The target is a putative lipoprotein from Cellvibrionales, possibly a single domain of it.

Target sequence: MRKHRAITMLLAAISWSCSSQLHADCLAPDAVLKLDATYEEALRIGDVKLLDSLLAPEYSWVHNLASLTEDKTGLLARLQKPGEIPKARRSHDIRSHRLGDTVVLQGLSSVEKWNPDGKTYRTSRYQFMRTYVRVGETCQLLGVQTMKVWSSDGQ

Starting nanobody, numbered sequentially along the chain: QVQLVESGGGSVQAGGSLRLSCAASGYTVSTGDNAWFRQAPGKGDERVAVINWKDGTTNYADSVKGRFTISQDNAKNTVYLQMNSLKPEDTALYYCASQDEDLEVGWYNNWGQGTQVTVSS

Predicted structure:
Amino acid sequence: MRKHRAITMLLAAISWSCSSQLHADCLAPDAVLKLDATYEEALRIGDVKLLDSLLAPEYSWVHNLASLTEDKTGLLARLQKPGEIPKARRSHDIRSHRLGDTVVLQGLSSVEKWNPDGKTYRTSRYQFMRTYVRVGETCQLLGVQTMKVWSSDGQ
Amino acid sequence: QVQLVESGGGSVQAGGSLRLSCAASGYTVSTGDNAWFRQAPGKGDERVAVINWKDGTTNYADSVKGRFTISQDNAKNTVYLQMNSLKPEDTALYYCASQDEDLEVGWYNNWGQGTQVTVSS
Repeated sequence: MRKHRAITMLLAAISWSCSSQLHADCLAPDAVLKLDATYEEALRIGDVKLLDSLLAPEYSWVHNLASLTEDKTGLLARLQKPGEIPKARRSHDIRSHRLGDTVVLQGLSSVEKWNPDGKTYRTSRYQFMRTYVRVGETCQLLGVQTMKVWSSDGQ
Repeated sequence: QVQLVESGGGSVQAGGSLRLSCAASGYTVSTGDNAWFRQAPGKGDERVAVINWKDGTTNYADSVKGRFTISQDNAKNTVYLQMNSLKPEDTALYYCASQDEDLEVGWYNNWGQGTQVTVSS
């Protein structure tokens, strides 16, 4: 009957060991790709609340036109105005580069926008760099740069 | 800097007509979709008309179909809204908006300050 109490103490030690693995790295390859997919969909539907939590306070987006830079306040304000939800936004062909608490994602974003007829659409494709930074226990999107590389309308 | 400047608003009696103009600078109207929005007292914003830059295809809110016509003059870099058979319900602040095709988000990125249209019964 005393052998069962010694086994209980060993299980408690194993439990403590497992608990130390619960601090998942939000910049781990799978995690950062999921975070980036969340950003992409939040942009598509204009999810201001989700973007507010995801974007760093110093977030900056250098758009396809080099003279146009948009900060967090500017983006969130623009998405609160009337808009047309794109048919689709999809990031693909993504490569990642990591240094410490920073990951740079590079890839392509294909955006399908409805034409005014509401029946046909046009596609634009952008090469991007997106910089994610770990701050404490969370990861935030700090910087985005995009360059249009193709469109169905202007080849 | 991109600027959109509306003109042509004012007061008219029901059944009257107005033509609104949206002069653009720092942006070429033939490179993106252009739209007219309105904000009536106590209501949200409504897109009343849109014109596609490439093929000139248009779409209208049901409330204005057959009465309003959007057009653009690429040489003058100007977008128009011809408003016929005006009703008191058309009373609103009218403003133009543009979506530059080089901006990757499918949301309008330029807005004018607006011009008031008041339709009296």

Every structure and outcome here comes from computational prediction, and no binding has been measured.

## Trial 1: Y108D

Y108D, in the binder's CDR3, has a strongly negative predicted effect. In the starting design, Tyr108 lies against the target's Glu84 and hydrogen-bonds to it. Aspartate removes the ring and would put a negative charge near that glutamate. The variant cannot be placed reliably on the target, so repulsion is only a plausible explanation. The starting design remains the running best.

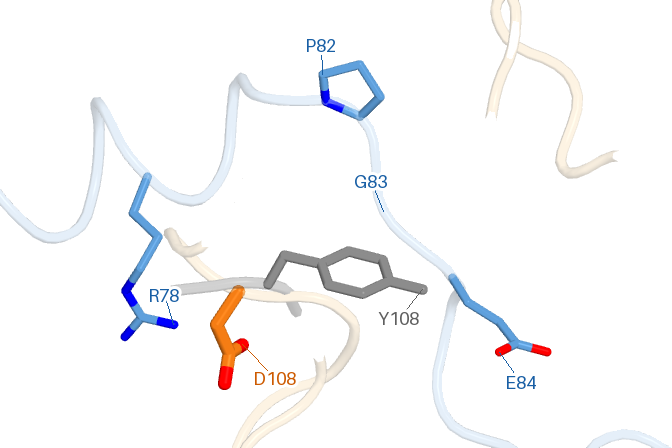
Y108D near the target's Pro82, Gly83 and Glu84, with the old side chain in gray, the new one in orange and target residues in blue. Here and below, any dashes link polar atoms that lie close in one sampled model; the text goes by what most predictions agree on, which may be fewer bonds.

## Trial 2: V105K

With V105K, also in CDR3, predicted binding is reduced. Val105 rests against the target's Arg78, and lysine would bring a long, positively charged side chain up to a residue of the same charge. That may be the trouble, although the modelled complex is too uncertain to show it. Valine stays.

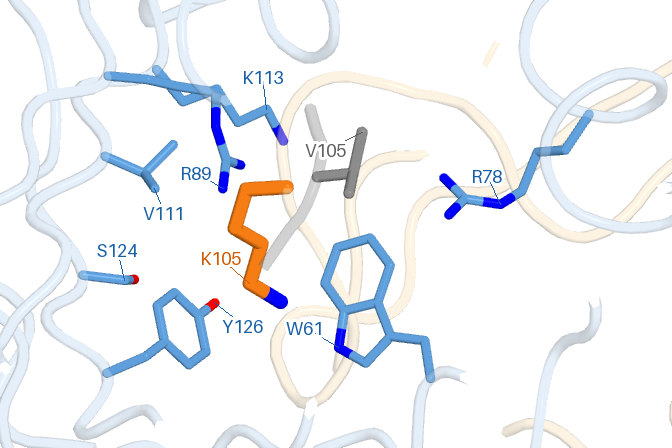
V105K with the target's Trp61, Arg78 and Arg89.

## Trial 3: K54D

The predicted effect of K54D, in CDR2, is negative. Lys54 lies against the target's Asp153 and forms a salt bridge with it, so reversing the charge would turn an attraction into a repulsion. No dependable binding arrangement emerges, and lysine is retained.

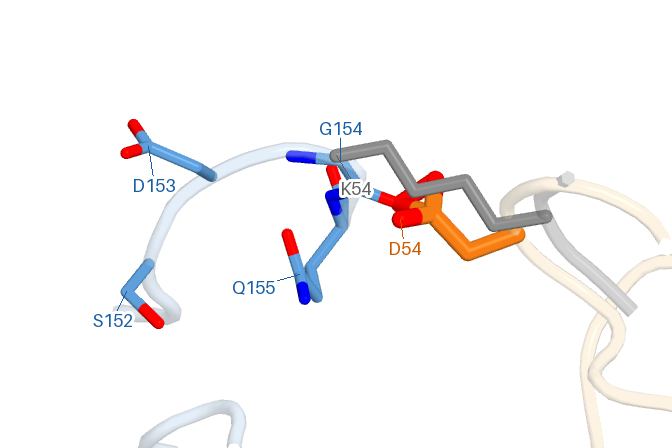
K54D beside the target's Ser152, Asp153, Gly154 and Gln155.

## Trial 4: N52R

N52R, in CDR2, improves predicted binding. Asn52 simply rests on the target's Pro116. Arginine keeps that contact and reaches further, hydrogen-bonding to Asn115, lying along Arg122 and forming a salt bridge with Asp153. The binder's Thr57 also settles onto Pro116.

Being close to Arg122 puts like charges together, but arginines can stack, particularly with a carboxylate nearby, and the added contacts appear to outweigh any cost. This design becomes the running best.

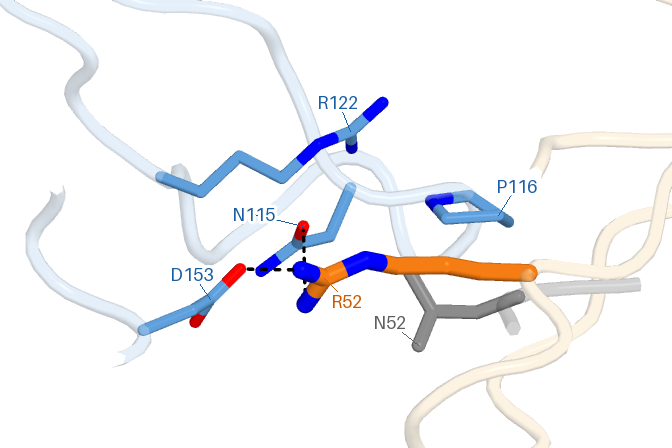
N52R among the target's Asn115, Pro116, Arg122 and Asp153.

## Trial 5: R52Y

Predicted binding is reduced by R52Y. Tyrosine still touches the target's Pro116 and finds a hydrogen bond to Glu84, but it gives up arginine's contacts with Asn115, Arg122 and Asp153. The binder's Val50 and Asn59 also lose their hold on Pro116.

There is some compensation, as the binder's Lys54 pairs with Asp153 again and Trp53 meets the target's Gln155. Still, the rigid ring seems to fit this loop less well than a flexible arginine, which is kept.

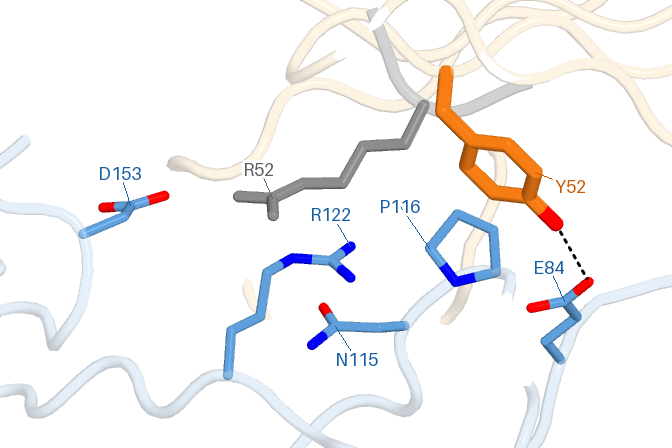
R52Y with the target's Glu84, Asn115, Pro116, Arg122 and Asp153.

## Trial 6: R52S/T58R

Together, R52S/T58R in CDR2 greatly reduce predicted binding. Serine is too short to reproduce the reach of Arg52, while the new arginine replaces a threonine that only grazes the target's Pro116. The pair preserves the net charge, yet the binder has no well-defined position on the target. The loss cannot be assigned to either substitution alone, and neither is carried forward.

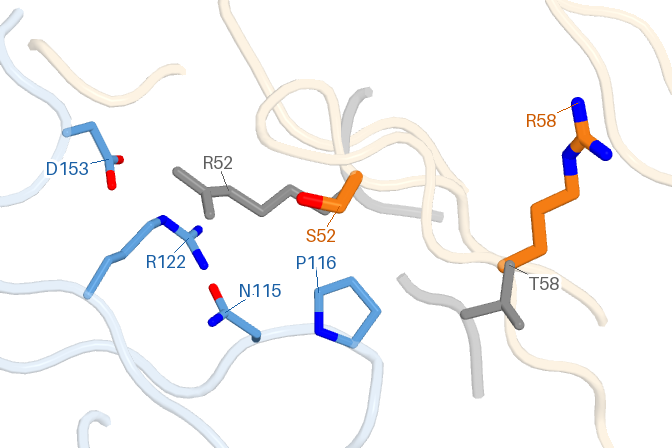
R52S/T58R near the target's Asn115, Pro116, Arg122 and Asp153.

## Trial 7: V105I

V105I leaves predicted binding essentially unchanged. In the running best, Val105 now sits against the target's Trp61. The slightly larger isoleucine also reaches Leu43 and Arg78, and the backbone of the binder's Leu103 gains a hydrogen bond to the target's Lys113. There is evidently room for another carbon, but the extra packing brings no clear benefit, so valine remains.

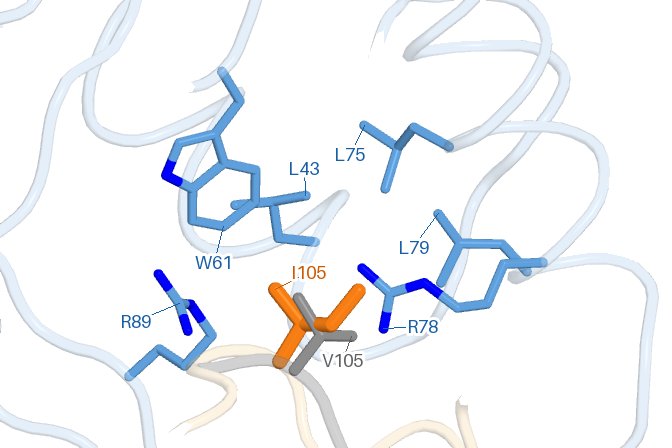
V105I among the target's Leu43, Trp61 and Arg78.

## Trial 8: R52D

For R52D, the predicted effect is negative. Aspartate stays on the target's Pro116 and replaces the like-charge encounter with Arg122 by a salt bridge, but it loses the links to Asn115 and Asp153. Although the binder's Trp53 picks up Asp153, Asn59 loses its packing on Pro116, and Asp102 in CDR3 lets go of the target's Leu65 and Lys148.

Matching the charge of one neighbor seems a poor exchange for spanning several, and Arg52 stays.

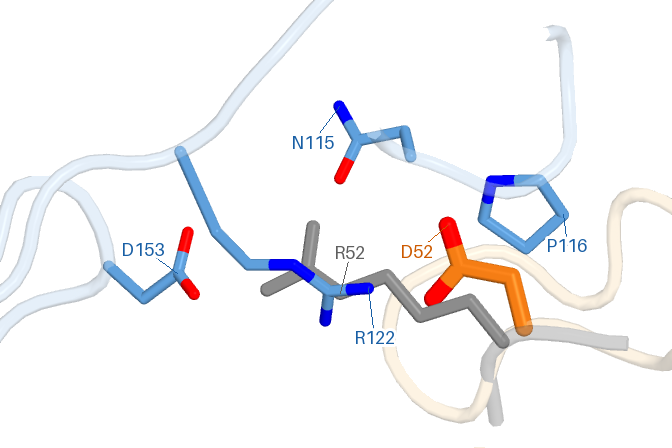
R52D with the target's Asn115, Pro116, Arg122 and Asp153.

## Trial 9: V105T

The predicted effect of V105T is positive. Threonine has nearly the shape of valine and keeps the packing against the target's Trp61, while its hydroxyl can accept a hydrogen bond, and one now forms with Arg78. Elsewhere, the binder's Gln99 loses a hydrogen bond to the target's Lys113.

Taken with the lysine and isoleucine variants, this suggests that the site prefers a compact, uncharged side chain with some polarity. Thr105 joins Arg52 in the running best.

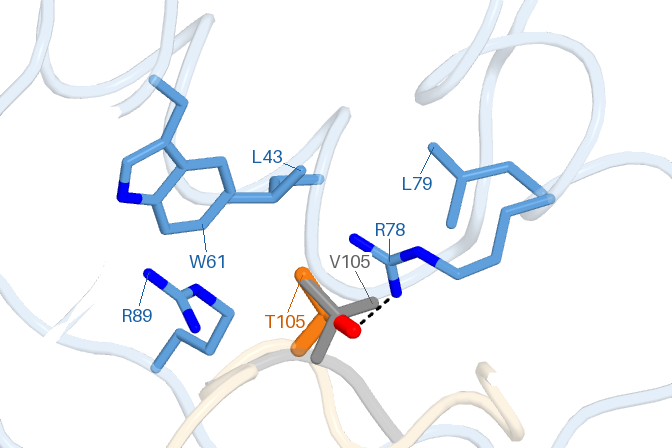
V105T beside the target's Trp61, Arg78 and Arg89.

## Trial 10: D33E

With D33E, in CDR1, predicted binding stays about the same. Both acids form a salt bridge with the target's Arg122, but the longer glutamate also approaches the like charge of Glu84. The binder's Gln99 recovers its hydrogen bond to the target's Lys113, while Tyr108 loses its packing on Glu84. These changes may roughly cancel, and the substitution is not adopted.

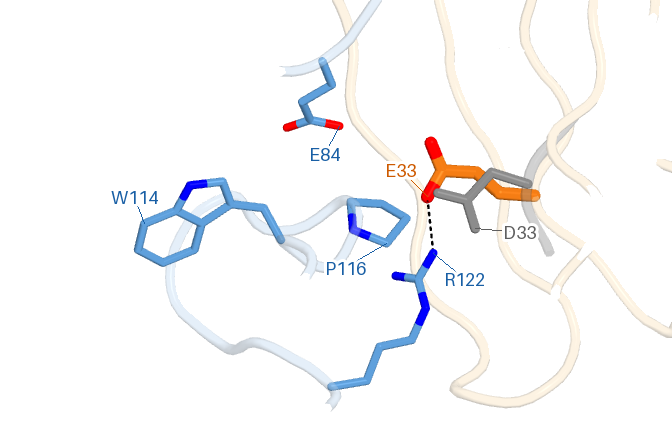
D33E with the target's Glu84, Trp114, Pro116 and Arg122.

## Trial 11: D33Q/E104D

Predicted binding is improved by D33Q/E104D, in CDR1 and CDR3 respectively. Gln33 trades the salt bridge with the target's Arg122 for a hydrogen bond to the backbone of Trp114. Asp104, though shorter, does what the glutamate did: it packs against the target's Trp61, Tyr126 and Thr146, and hydrogen-bonds to Thr146 and, through its own backbone, to Arg89.

The rest of CDR3 adjusts, with Trp107 moving from the target's Pro82 to Pro86, and Gly106 and Tyr108 losing contacts with Glu84. A neutral residue at position 33 may sit more comfortably near Glu84, or the shorter acid at 104 may seat the loop better, but the two effects cannot be separated. Both substitutions enter the running best.

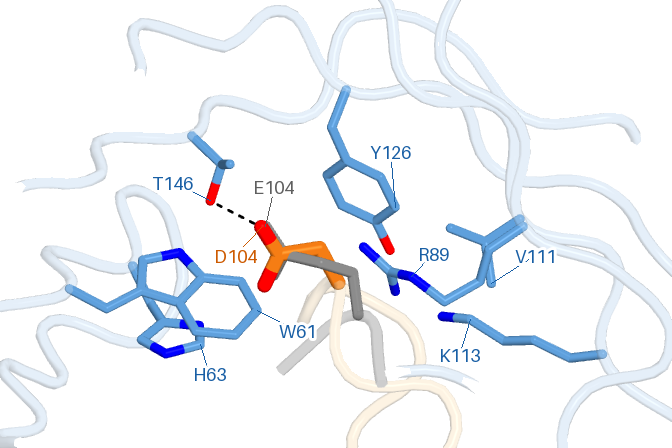
The E104D substitution with the target's Trp61, Arg89, Tyr126 and Thr146.

## Trial 12: Y108T

Y108T reduces predicted binding. By now Tyr108 only brushes the target's Arg78 and the stretch from Pro82 to Glu84, and threonine does the same. The losses lie elsewhere in CDR3, where hydrogen bonds disappear between Leu103 and the target's Lys113, Asp104 and Thr146, and Trp107 and the backbone of Arg44.

The tyrosine ring may therefore support the shape of the loop, which could also contribute to the earlier result with aspartate. Tyr108 is retained.

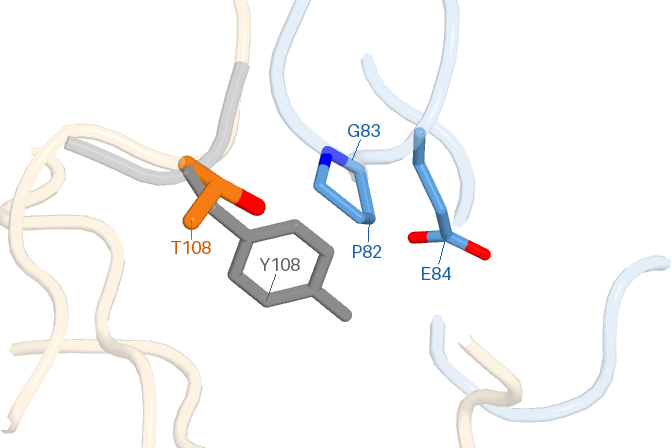
Y108T near the target's Pro82, Gly83 and Glu84.

## Trial 13: G32Y/N109S

The pair G32Y/N109S has a negative predicted effect. Gly32, in CDR1, has no persistent contact with the target, whereas tyrosine lies on Arg122 and hydrogen-bonds to it and to Asn115. Position 109, in CDR3, makes only glancing contact with the target's Arg78 as either residue.

Meanwhile the binder's Arg52 comes off Arg122, and the backbones of Glu101 and Leu103 lose their hydrogen bonds to the target's Lys113. The tyrosine may be competing for an occupied surface, though the serine could also be responsible. Neither is kept.

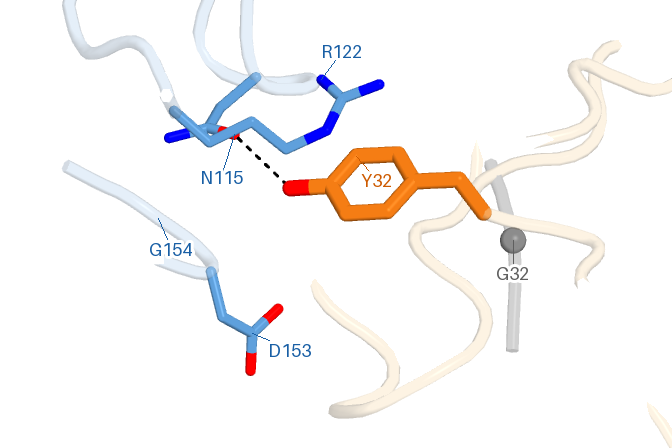
The G32Y substitution with the target's Asn115, Arg122 and Asp153.

## Trial 14: V29P/G32Y

Predicted binding is effectively unchanged by V29P/G32Y, both in CDR1. Neither valine nor proline at position 29 engages the target consistently. Tyr32 hydrogen-bonds to the target's Asn115 and packs against Pro116 and Arg122, and the binder's Glu101 gains a salt bridge to Lys113 and a hydrogen bond to Ser124.

Arg52, however, loses both Arg122 and Asp153. In both designs containing it, Tyr32 thus seems to displace existing contacts as it makes its own. The running best stays as it is.

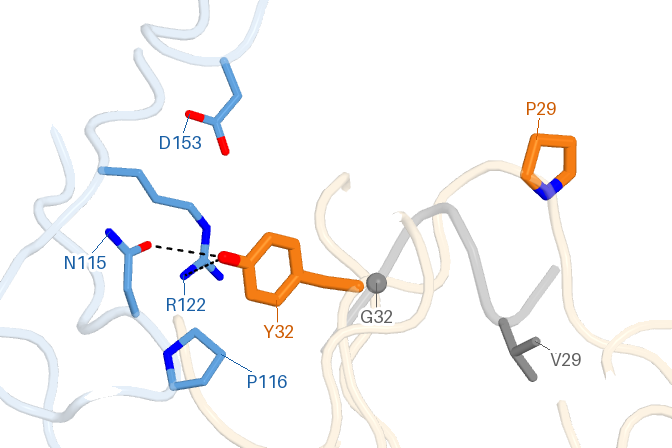
V29P/G32Y near the target's Asn115, Pro116, Arg122 and Asp153.

## Trial 15: R52L

R52L lowers predicted binding. Leucine preserves the packing on the target's Pro116 and Arg122 and removes the like-charge pairing, but it cannot form the salt bridge to Asp153. The binder's Gln99 loses its hydrogen bond to Arg122, and Glu101 loses its packing there while exchanging a backbone hydrogen bond to the target's Lys113 for a salt bridge.

New contacts from the binder's Trp53 and Lys54 to Gln155 and Asp153 do not make up the difference. Nonpolar packing alone appears insufficient, and arginine stays.

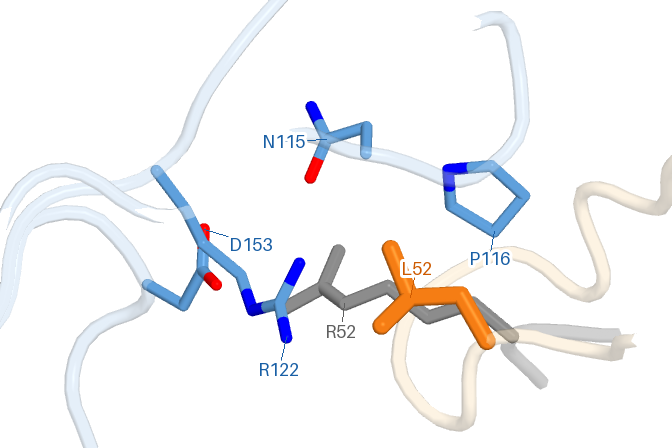
R52L among the target's Asn115, Pro116, Arg122 and Asp153.

## Trial 16: R52V

With R52V, the predicted effect is strongly negative. Valine reaches only the target's Pro116, leaving both Arg122 and Asp153. The binder's Gln99 and Glu101 change as they did with leucine, and Trp107 regains the target's Pro82. The larger loss compared with leucine suggests that length matters here as well as charge. Arg52 is retained.

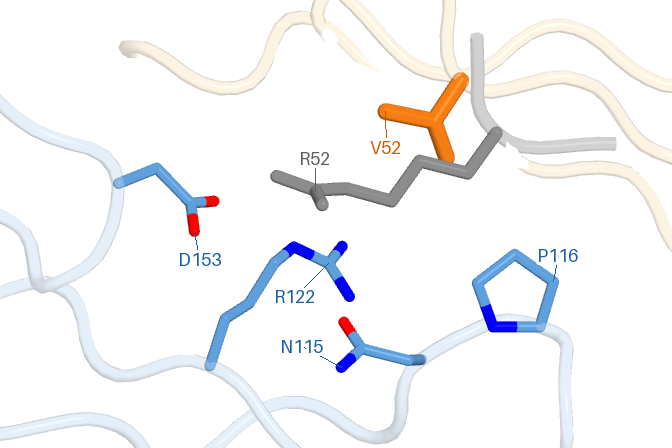
R52V with the target's Asn115, Pro116, Arg122 and Asp153.

## The final design

The best design overall is that of trial 11, carrying D33Q/N52R/E104D/V105T. Its predicted binding is greatly improved over the start, although the modelled interface is only moderately confident.

Final sequence: QVQLVESGGGSVQAGGSLRLSCAASGYTVSTGQNAWFRQAPGKGDERVAVIRWKDGTTNYADSVKGRFTISQDNAKNTVYLQMNSLKPEDTALYYCASQDEDLDTGWYNNWGQGTQVTVSS

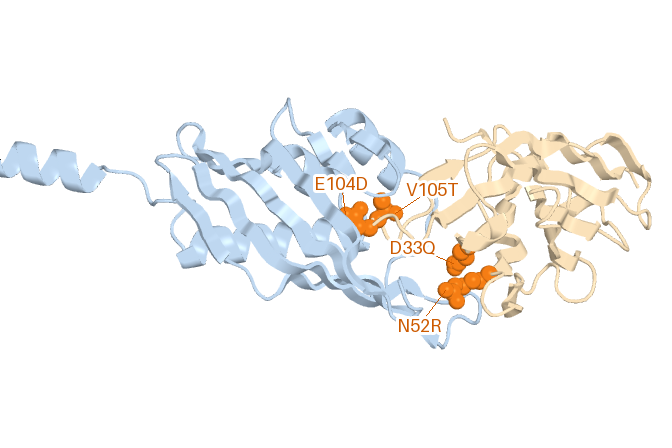
The final complex, with the target in pale blue, the binder in pale orange and the side chains that differ from the start as orange spheres.

## What this target wants from a binder

The predictions favor a long, positively charged side chain at binder position 52, able to lie across the target's Pro116 and Arg122 and reach Asp153. Arginine outperforms asparagine, tyrosine, aspartate, leucine and valine. Around it, Val50, Thr57 and Asn59 cover Pro116. Position 33 can do without its charge, since glutamine, bonded to the backbone of the target's Trp114, is favored in combination with Asp104.

CDR3 carries much of the remaining modelled interface. Glu101 and Asp102 pair with the target's Arg122 and Lys148, Leu103 rests on His63, and the short acid at 104 sits against Trp61, Tyr126 and Thr146. Position 105 favors a small, neutral, polar residue beside the target's Arg78. Trp107 covers a patch including Ile45, Leu79 and Pro86, and position 108 does best as tyrosine even with little direct contact. Framework residues Phe37, Asp45 and Trp111 meet the target's Pro82, while Arg47 pairs with Glu84, though none of these was varied.

The predictions argue against aspartate at 54 or 108, lysine at 105, and shortening Arg52. Added bulk at 32 or 105 brings new contacts but no predicted gain, so each new contact is best weighed against what it disturbs elsewhere in the interface.